# Substitutions in a minibinder against an AbiEi domain protein

The target is an AbiEi antitoxin C-terminal domain-containing protein from Bifidobacterium.

Target sequence: MGRTRCCYRRLMIYATISSPQAARTALPSSTLPTAAASASRTPFRAPLNMPSHMPPAVLKARDLPGPMILHRLAFVGAVRKLDNASAYLTEDANTLYGRGAIVRSVAPYGTICCAVTAAWVWLGGEFPKTIDIVSTSHFRTLTYGRKIRVFNRNAPAEHLTSIGDLRITTPQRTACDIALLSEEEAGDIYANEMVCALMETYGFRPTDCLDILAANRFWQNSPRAKQFFRIIEHCF

Starting minibinder, 79 residues: MDPDVRLFFRAGRRVAELAAETTPLDRIARVAYDELARDEGYSIEQARKFARIRLGALARARAREAHPFSDDDRARRYR

Predicted structure:
């Protein structure tokens, strides 16, 4: 409960919700209609035609000069290691699209990122200890030394969005997934802090999460998750 | 500082400088290769790898962030 009540009080307003720009381009800002560039230019983002041979967001020691370079870069903080043979750039972890690209590289192809892994994409911080996905399949193989943790709750289109090539649960569905974790699944996660950070950063309210839970009453732990959001709503 | 670490940081700095001059991204990588190989005494292949890695991170940082949710509709209970 530190600096603020739950983000409810600070939830307001300055998301650019009065324009359809978020729906149109999934953009948080309206930078760069044509006029925002130089006098005659159009693009307001990185050129769309990046070369297809751009290196992936995860660096592998086998693709660098010798195996010690990842260790040396990690020692000075330029990369963060995923395992002994791979890392990501620290600067990529500082941006939404960088974190999205990292998880796209780590998660199995074609899967939907959710729960704690999705929260890392939205918020940053410490890289998750599991790779959380929505699926009906089971995955027994580790990815970069991490278990693939499968959540079998349905994720209709309104619970999903994209960050670059990553399919991911929306911030409010991600908050619901966090609240629905069992004690064992949560481990050492501070769910209230994580959910409040999502609300503050992305401008949604506990009622948005309660609406999702009300439409899905039979999800395991749903009553506890509803109580969680009711407490957050009142506990400023 | 380790020469490979120095090259990695130099590549990032040079890529960012060229990007600030509105140089097209594919040209940035090419110019950075030539300069780094020439000025720092590194192999062209090594310099190219680091410049492309750093350019990839820059391109992702320039991508517009999605803000898929509006809180306008949620304010009605708190007026």
């Amino acid at each position: 409960m530190g600096r603020t009540r739950c983000c409810y009080r600070r939830l307001m307003i300055y998301a650019t919700i009065s324009s359809p720009q978020a729906a149109r381009t999934a953009l948080p800002s309206s930078t760069l209609p044509t006029a925002a560039a130089s006098a005659s230019r159009t693009p307001f983002r990185a050129p769309l035609n990046m070369p297809s041979h751009m290196p992936p967001a995860v660096l592998k020691a086998r693709d660098l000069p010798g195996p010690m370079i990842l260790h040396r870069l990690a020692f000075v903080g330029a990369v963060r290691k995923l395992d002994n043979a791979s890392a990501y750039l620290t600067e990529d972890a500082n941006t939404l699209y960088g974190r999205g690209a990292i998880v796209r590289s780590v998660a199995p192809y074609g899967t939907i990122c959710c729960a704690v892994t999705a929260a890392w994409v939205w918020l940053g911080g410490e890289f998750p200890k599991t790779i959380d996905i929505v699926s009906t399949s089971h995955f027994r193989t580790l990815t970069y030394g991490r278990k693939i943790r499968v959540f079998n709750r349905n994720a209709p289109a309104e619970h999903l969005t994209s960050i670059g090539d990553l399919r991911i649960t929306t911030p409010q569905r991600t908050a619901c997934d966090i609240a629905l974790l069992s004690e064992e699944e949560a481990g050492d996660i501070y769910a209230n802090e994580m959910v409040c950070a999502l609300m503050e950063t992305y401008g949604f309210r506990p009622t948005d999460c309660l609406d999702i839970l009300a439409a899905n009453r039979f999800w395991q732990n749903s009553p506890r998750a509803k109580q969680f959001f009711r407490i957050i709503e009142h506990c400023f | 500082m380790d020469p490979d670490v120095r090259l990695f940081f130099r590549a990032g700095r040079r890529v960012a400088e060229l990007a600030a001059e509105t140089t097209p991204l594919d040209r940035i990588a090419r110019v950075a290769y030539d300069e780094l190989a020439r000025d720092e005494g590194y192999s062209i292949e090594q310099a190219r790898k680091f410049a492309r890695i750093r350019l990839g991170a820059l391109a992702r940082a320039r991508a517009r962030e999605a803000h898929p949710f509006s809180d306008d509709d949620r304010a009605r209970r708190y007026r």

All structures and outcomes here are computed, so each verdict comes from a prediction rather than an experiment.

## Trial 1: R52A+R54K

R52A+R54K leaves predicted affinity about level with the starting design, which remains the baseline. In binder helix 3, Lys54 keeps the salt bridge that arginine makes with target Glu91, suggesting that either positive side chain serves. Ala52 only grazes target Pro55, where Arg52 packs, and binder Lys49 loses its hydrogen bond to the target's Asp63 backbone, at no evident net cost.

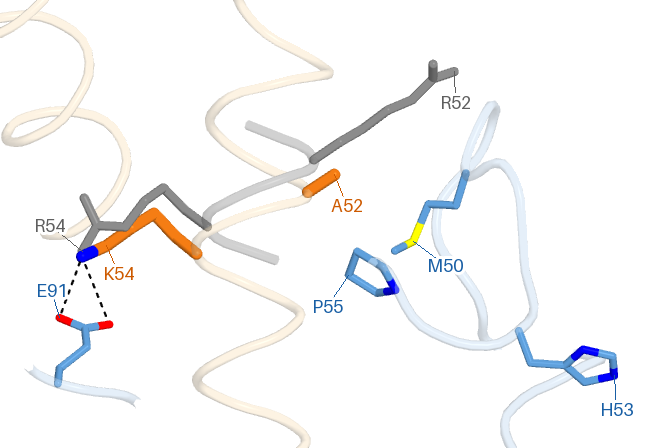
R52A+R54K near target Met50, His53, Pro55 and Glu91, with old side chains in gray, new ones in orange and target residues in blue. In every panel, a dashed line is a polar contact in that particular model; the discussion ignores those that don't recur across predictions.

## Trial 2: R54E

With R54E, the modelled interface deteriorates. The variant has no reliable pose, so its contacts are unknown. A likely cause is that glutamate puts a negative charge opposite target Glu91, turning a salt bridge into repulsion. The binder keeps Arg54.

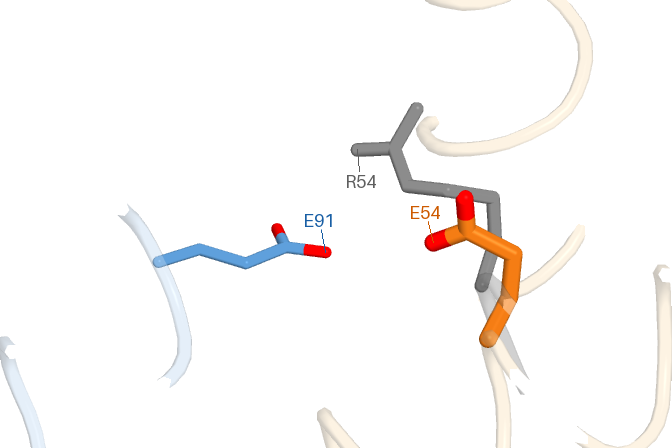
R54E beside target Glu91, with the variant overlaid on the baseline pose.

## Trial 3: R74Q

R74Q makes little difference to predicted affinity and is not adopted. Neither arginine nor glutamine at this helix 4 position holds a steady contact with the target. The pose shifts and binder Tyr78 gains a hydrogen bond to target Thr161, without apparent benefit.

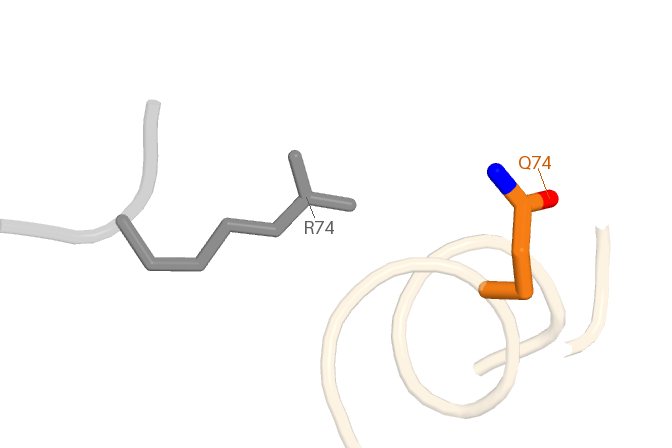
R74Q, with the baseline overlaid on the new pose and no target residue close enough to draw.

## Trial 4: F50I+A63L

The modelled interface holds steady under F50I+A63L, and the baseline stands. In helix 3, binder Phe50 rests against target Pro65 and Ile69, whereas the smaller isoleucine reaches only Pro65. Binder Leu63 meets target Tyr97, as alanine does. Both substitutions may be neutral, or their effects may cancel.

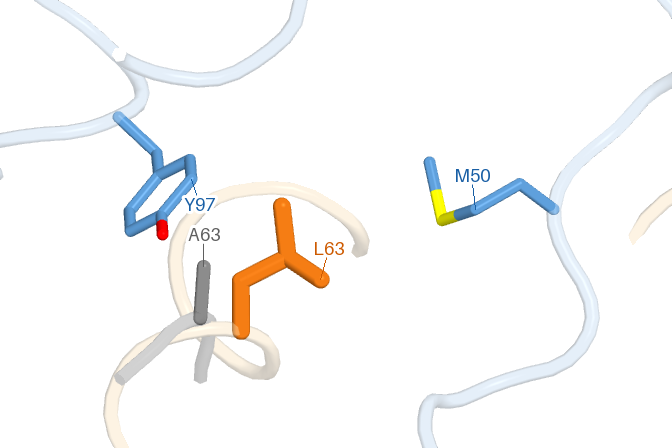
A63L with target Met50 and Tyr97.

## Trial 5: A66E

Predicted affinity is essentially unchanged by A66E, which is set aside. Binder Ala66, at the end of helix 3, only brushes target Leu96 and Tyr97, and glutamate finds no lasting partner. There seems to be little here to lose.

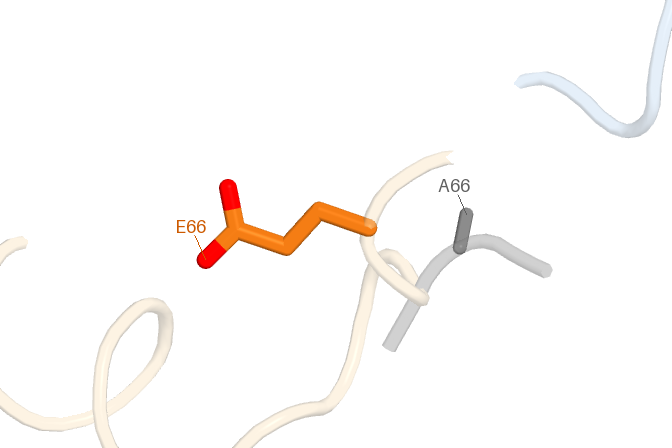
A66E, with the baseline placed on the new pose and no target residue within drawing range.

## Trial 6: A66S

A66S leaves the modelled interface about as good as before, so Ala66 stays. Serine skims target Tyr97, while the shifted pose brings binder Arg62 against target Phe44 and binder Phe69 against target Trp122. With alanine, glutamate and serine faring alike, position 66 looks permissive.

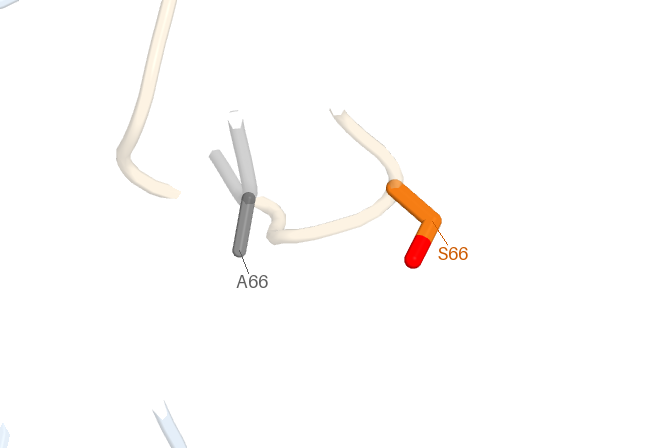
A66S, with the baseline superimposed on the new pose and no target residue near enough to show.

## Trial 7: D2Q+V5Y

Predicted affinity is lower with D2Q+V5Y, and the pair is dropped. In the baseline, Asp2 in the binder's opening loop forms a salt bridge with target Arg72, and Val5 in helix 1 nestles against target Arg72 and Leu73. The variant cannot be placed with confidence. Glutamine removes a charge and tyrosine may be too bulky, but the two effects cannot be separated.

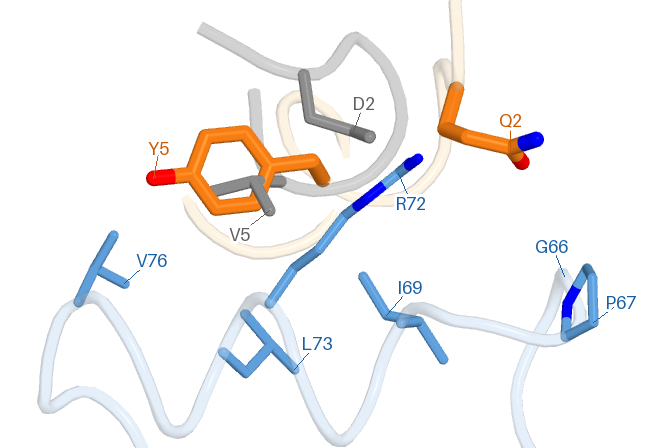
D2Q+V5Y with target Gly66, Pro67, Ile69, Arg72, Leu73 and Val76.

## Trial 8: A20E+A59I

With A20E+A59I, the modelled interface improves greatly, and this variant becomes the baseline. In helix 3, binder Ala59 scarcely reaches target Ala46, whereas Ile59 packs against target Phe44 and Met54. Position 20, in helix 1, has no steady target contact before or after. Covering those hydrophobic target residues with a larger nonpolar side chain is the likelier explanation, although neither substitution is tested alone.

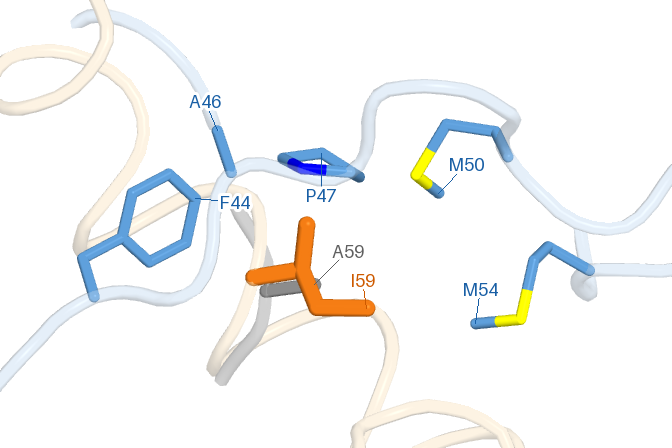
A59I with target Phe44, Ala46, Pro47, Met50 and Met54.

## Trial 9: R60E+E65L

R60E+E65L gives much lower predicted affinity and is discarded. Both sites are in helix 3. Binder Arg60 lies against target Ala57 and Gly98 and forms a salt bridge with target Asp92, while binder Glu65 has no stable contact in this baseline. No dependable pose emerges for the variant. Reversing the charge next to Asp92 is the natural suspect, though E65L may contribute.

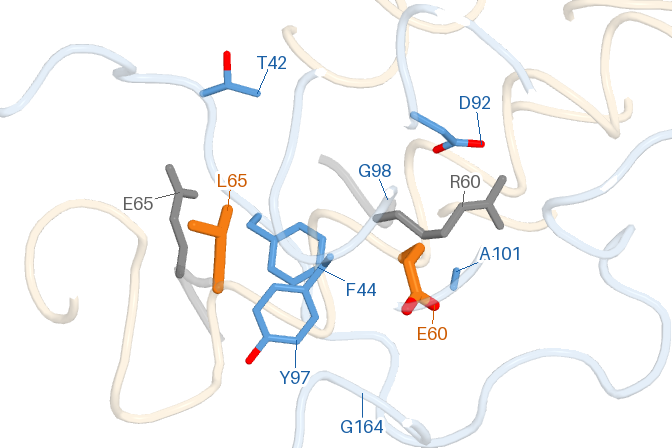
R60E+E65L overlaid on the baseline pose, with target Thr42, Phe44, Asp92, Tyr97, Gly98, Ala101 and Gly164.

## Trial 10: Q46I+R60N

After Q46I+R60N, predicted affinity is about the same, and the baseline is retained. Binder Ile46, in helix 3, touches target Pro65 as glutamine does. Asn60 replaces the salt bridge to target Asp92 with a hydrogen bond and sits against target Tyr97 and Gly98. A neutral hydrogen bond donor may therefore suffice, although other contacts move too, including a new salt bridge from binder Asp4 to target Arg72.

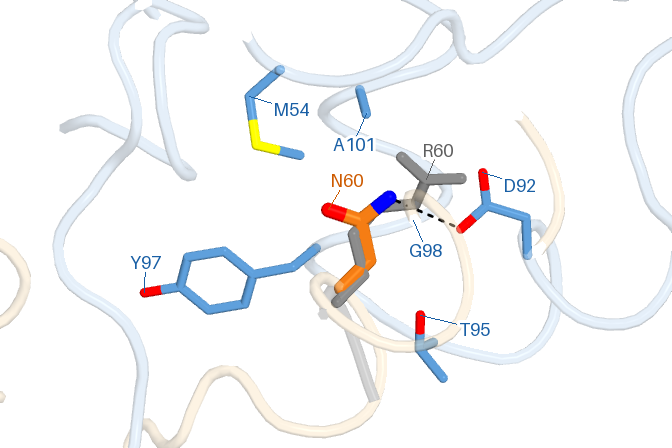
R60N with target Met54, Asp92, Thr95, Tyr97, Gly98 and Ala101, the baseline overlaid on the new pose.

## Trial 11: A57R+A61S

The modelled interface deteriorates sharply with A57R+A61S, so neither helix 3 substitution is kept. Binder Ala57 packs against target Glu91; arginine adds a salt bridge to it and reaches target Leu89 and Asp92. Ser61 loses alanine's faint contact with target Thr95.

Meanwhile, binder Val5 leaves target Leu73, binder Ile59 leaves target Phe44, and binder Arg52 loses a hydrogen bond to the target's His53 backbone. The long arginine may gain its local contacts by displacing the rest of the binder.

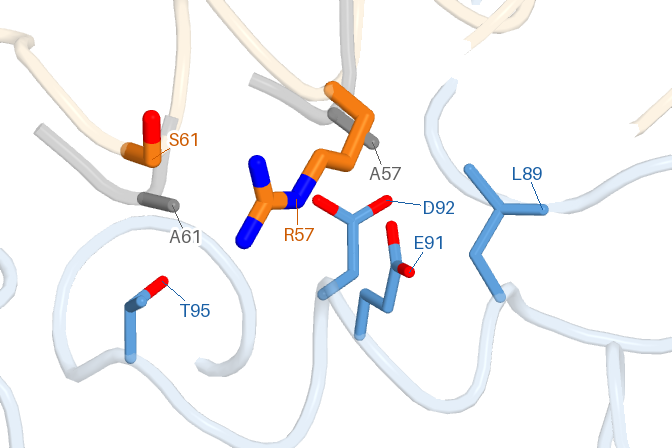
A57R+A61S with target Leu89, Glu91, Asp92 and Thr95.

## Trial 12: L25W

Predicted affinity is higher with L25W, which joins A20E+A59I in the baseline. In binder helix 2, Leu25 leans on target Arg45, while Trp25 settles against target Pro47 and Pro51 in a shifted pose. Aromatic faces often pack well against proline rings, a plausible reason for the gain from this single substitution.

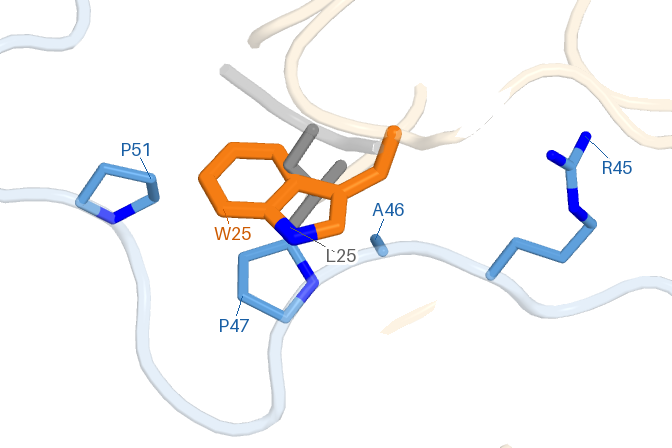
L25W with target Arg45, Ala46, Pro47 and Pro51.

## Trial 13: F50I+F69K

F50I+F69K makes the modelled interface deteriorate badly and is not carried forward. Binder Phe69, in helix 4, sits among target Trp122, Pro171 and Tyr202. Lysine holds none of these contacts, and the binder takes a different pose. Ile50 again keeps target Pro65 but loses Ile69. Since F50I is tolerated in trial 4, albeit in another context, losing the ring at position 69 is probably the main cause.

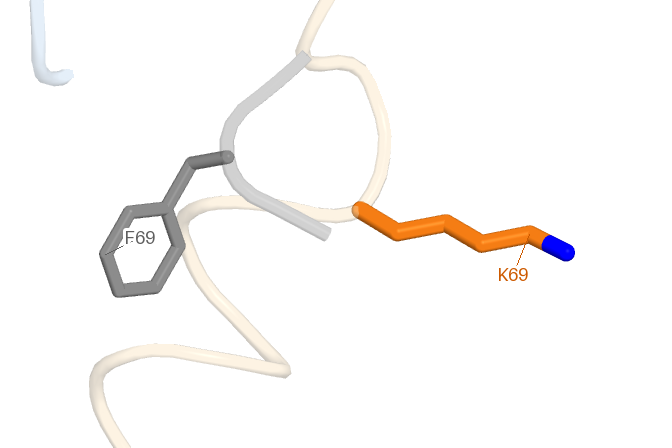
F69K, with the baseline overlaid on the new pose and no target residue close enough to appear.

## Trial 14: R52Q+R60M

With R52Q+R60M, predicted affinity is far lower, and both arginines stay. Binder Gln52 loses the hydrogen bond to the target's His53 backbone and most of the contact with target Pro55. Met60 cannot form a salt bridge with target Asp92 and only grazes its surroundings, whereas Arg60 packs against target Met50, Ala57, Tyr97 and Gly98. Trial 1 tolerates losing Arg52, which points toward R60M, but that earlier baseline lacks the His53 bond, so both may matter.

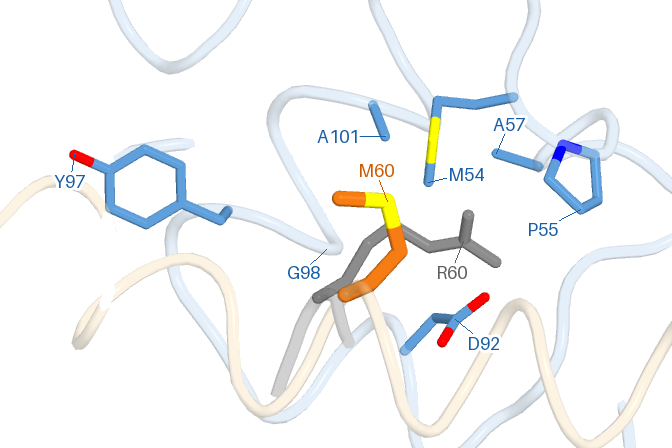
R60M with target Met54, Pro55, Ala57, Asp92, Tyr97, Gly98 and Ala101.

## Trial 15: A57W+R76V

Under A57W+R76V, the modelled interface deteriorates severely, leaving the baseline in place. Binder Trp57 spreads across target Leu89, Glu91 and Asp92 and hydrogen bonds to the Glu91 backbone. Position 76, in helix 4, has no steady contact either way. Elsewhere, binder Val5 and Phe9 lose target Leu73 and Val76, respectively, and binder Lys49 loses its bond to target Asp63. As in trial 11, bulk at position 57 appears to unseat distant contacts.

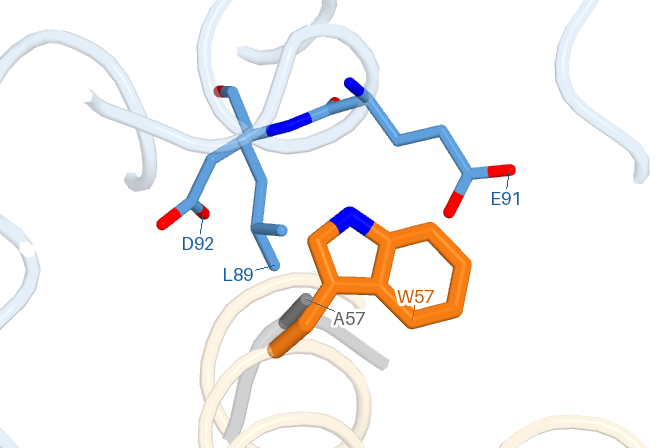
A57W with target Leu89, Glu91 and Asp92.

## Trial 16: R60V

R60V yields much lower predicted affinity and is not kept. The variant's pose is uncertain, but short, nonpolar valine cannot reproduce arginine's salt bridge with target Asp92. Of the replacements tried here, only asparagine appears in a tolerated variant, and only asparagine has a side chain suited to donating a hydrogen bond. This suggests that Asp92 needs such a partner.

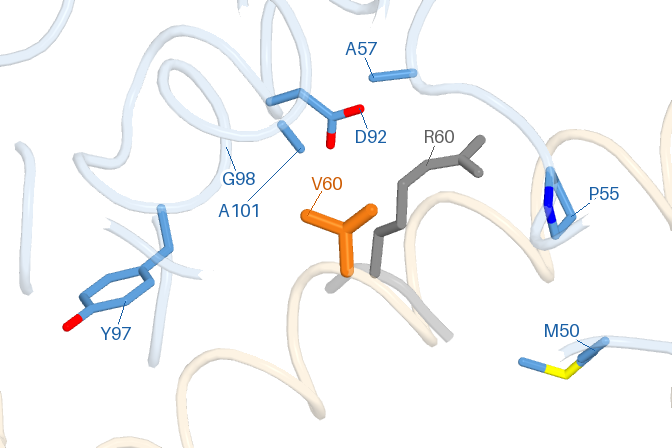
R60V with target Met50, Pro55, Ala57, Asp92, Tyr97, Gly98 and Ala101.

## What the predictions favor

The best design of the series comes from trial 12 and carries A20E+L25W+A59I. Its interface is confidently modelled, and its predicted affinity is far higher than the starting design's.

Final sequence: MDPDVRLFFRAGRRVAELAEETTPWDRIARVAYDELARDEGYSIEQARKFARIRLGALIRARAREAHPFSDDDRARRYR

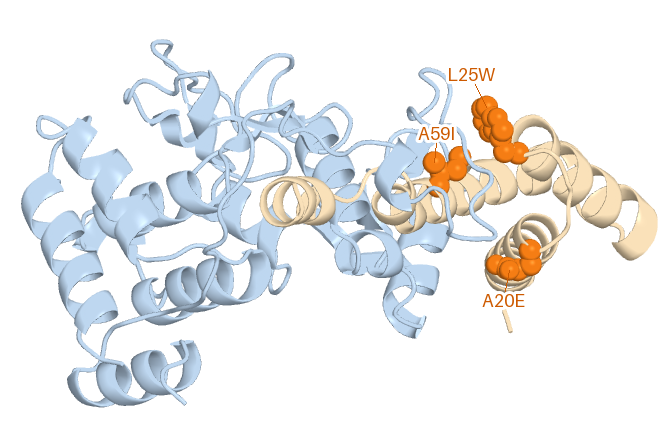
The whole final complex, with the target in pale blue, the binder in pale orange and the A20E+L25W+A59I side chains as orange spheres.

The predictions favor hydrophobic cover for the target's loop residues from Phe44 to Met54. Binder Trp25 lies against target Pro47 and Pro51, and binder Ile59, introduced together with Glu20, meets target Met50 in the final pose. An aromatic ring at binder position 69 appears to suit target Trp122, Pro171 and Tyr202. Binder Val5, Phe8, Phe9 and Ile53 supply further nonpolar packing, though the last three are never varied.

The target's charges seem to want complementary partners on the binder: arginine or lysine at 54 for Glu91, arginine or perhaps asparagine at 60 for Asp92 and, less certainly, an acidic residue at 2 for Arg72. Binder position 57 looks best kept small, while 66 and 74 tolerate the substitutions tried.

On the binder, the predictions argue against acidic residues at 54 or 60, nonpolar ones at 60, lysine at 69, the D2Q+V5Y pair, and bulk at 57, even when that bulk adds local contacts.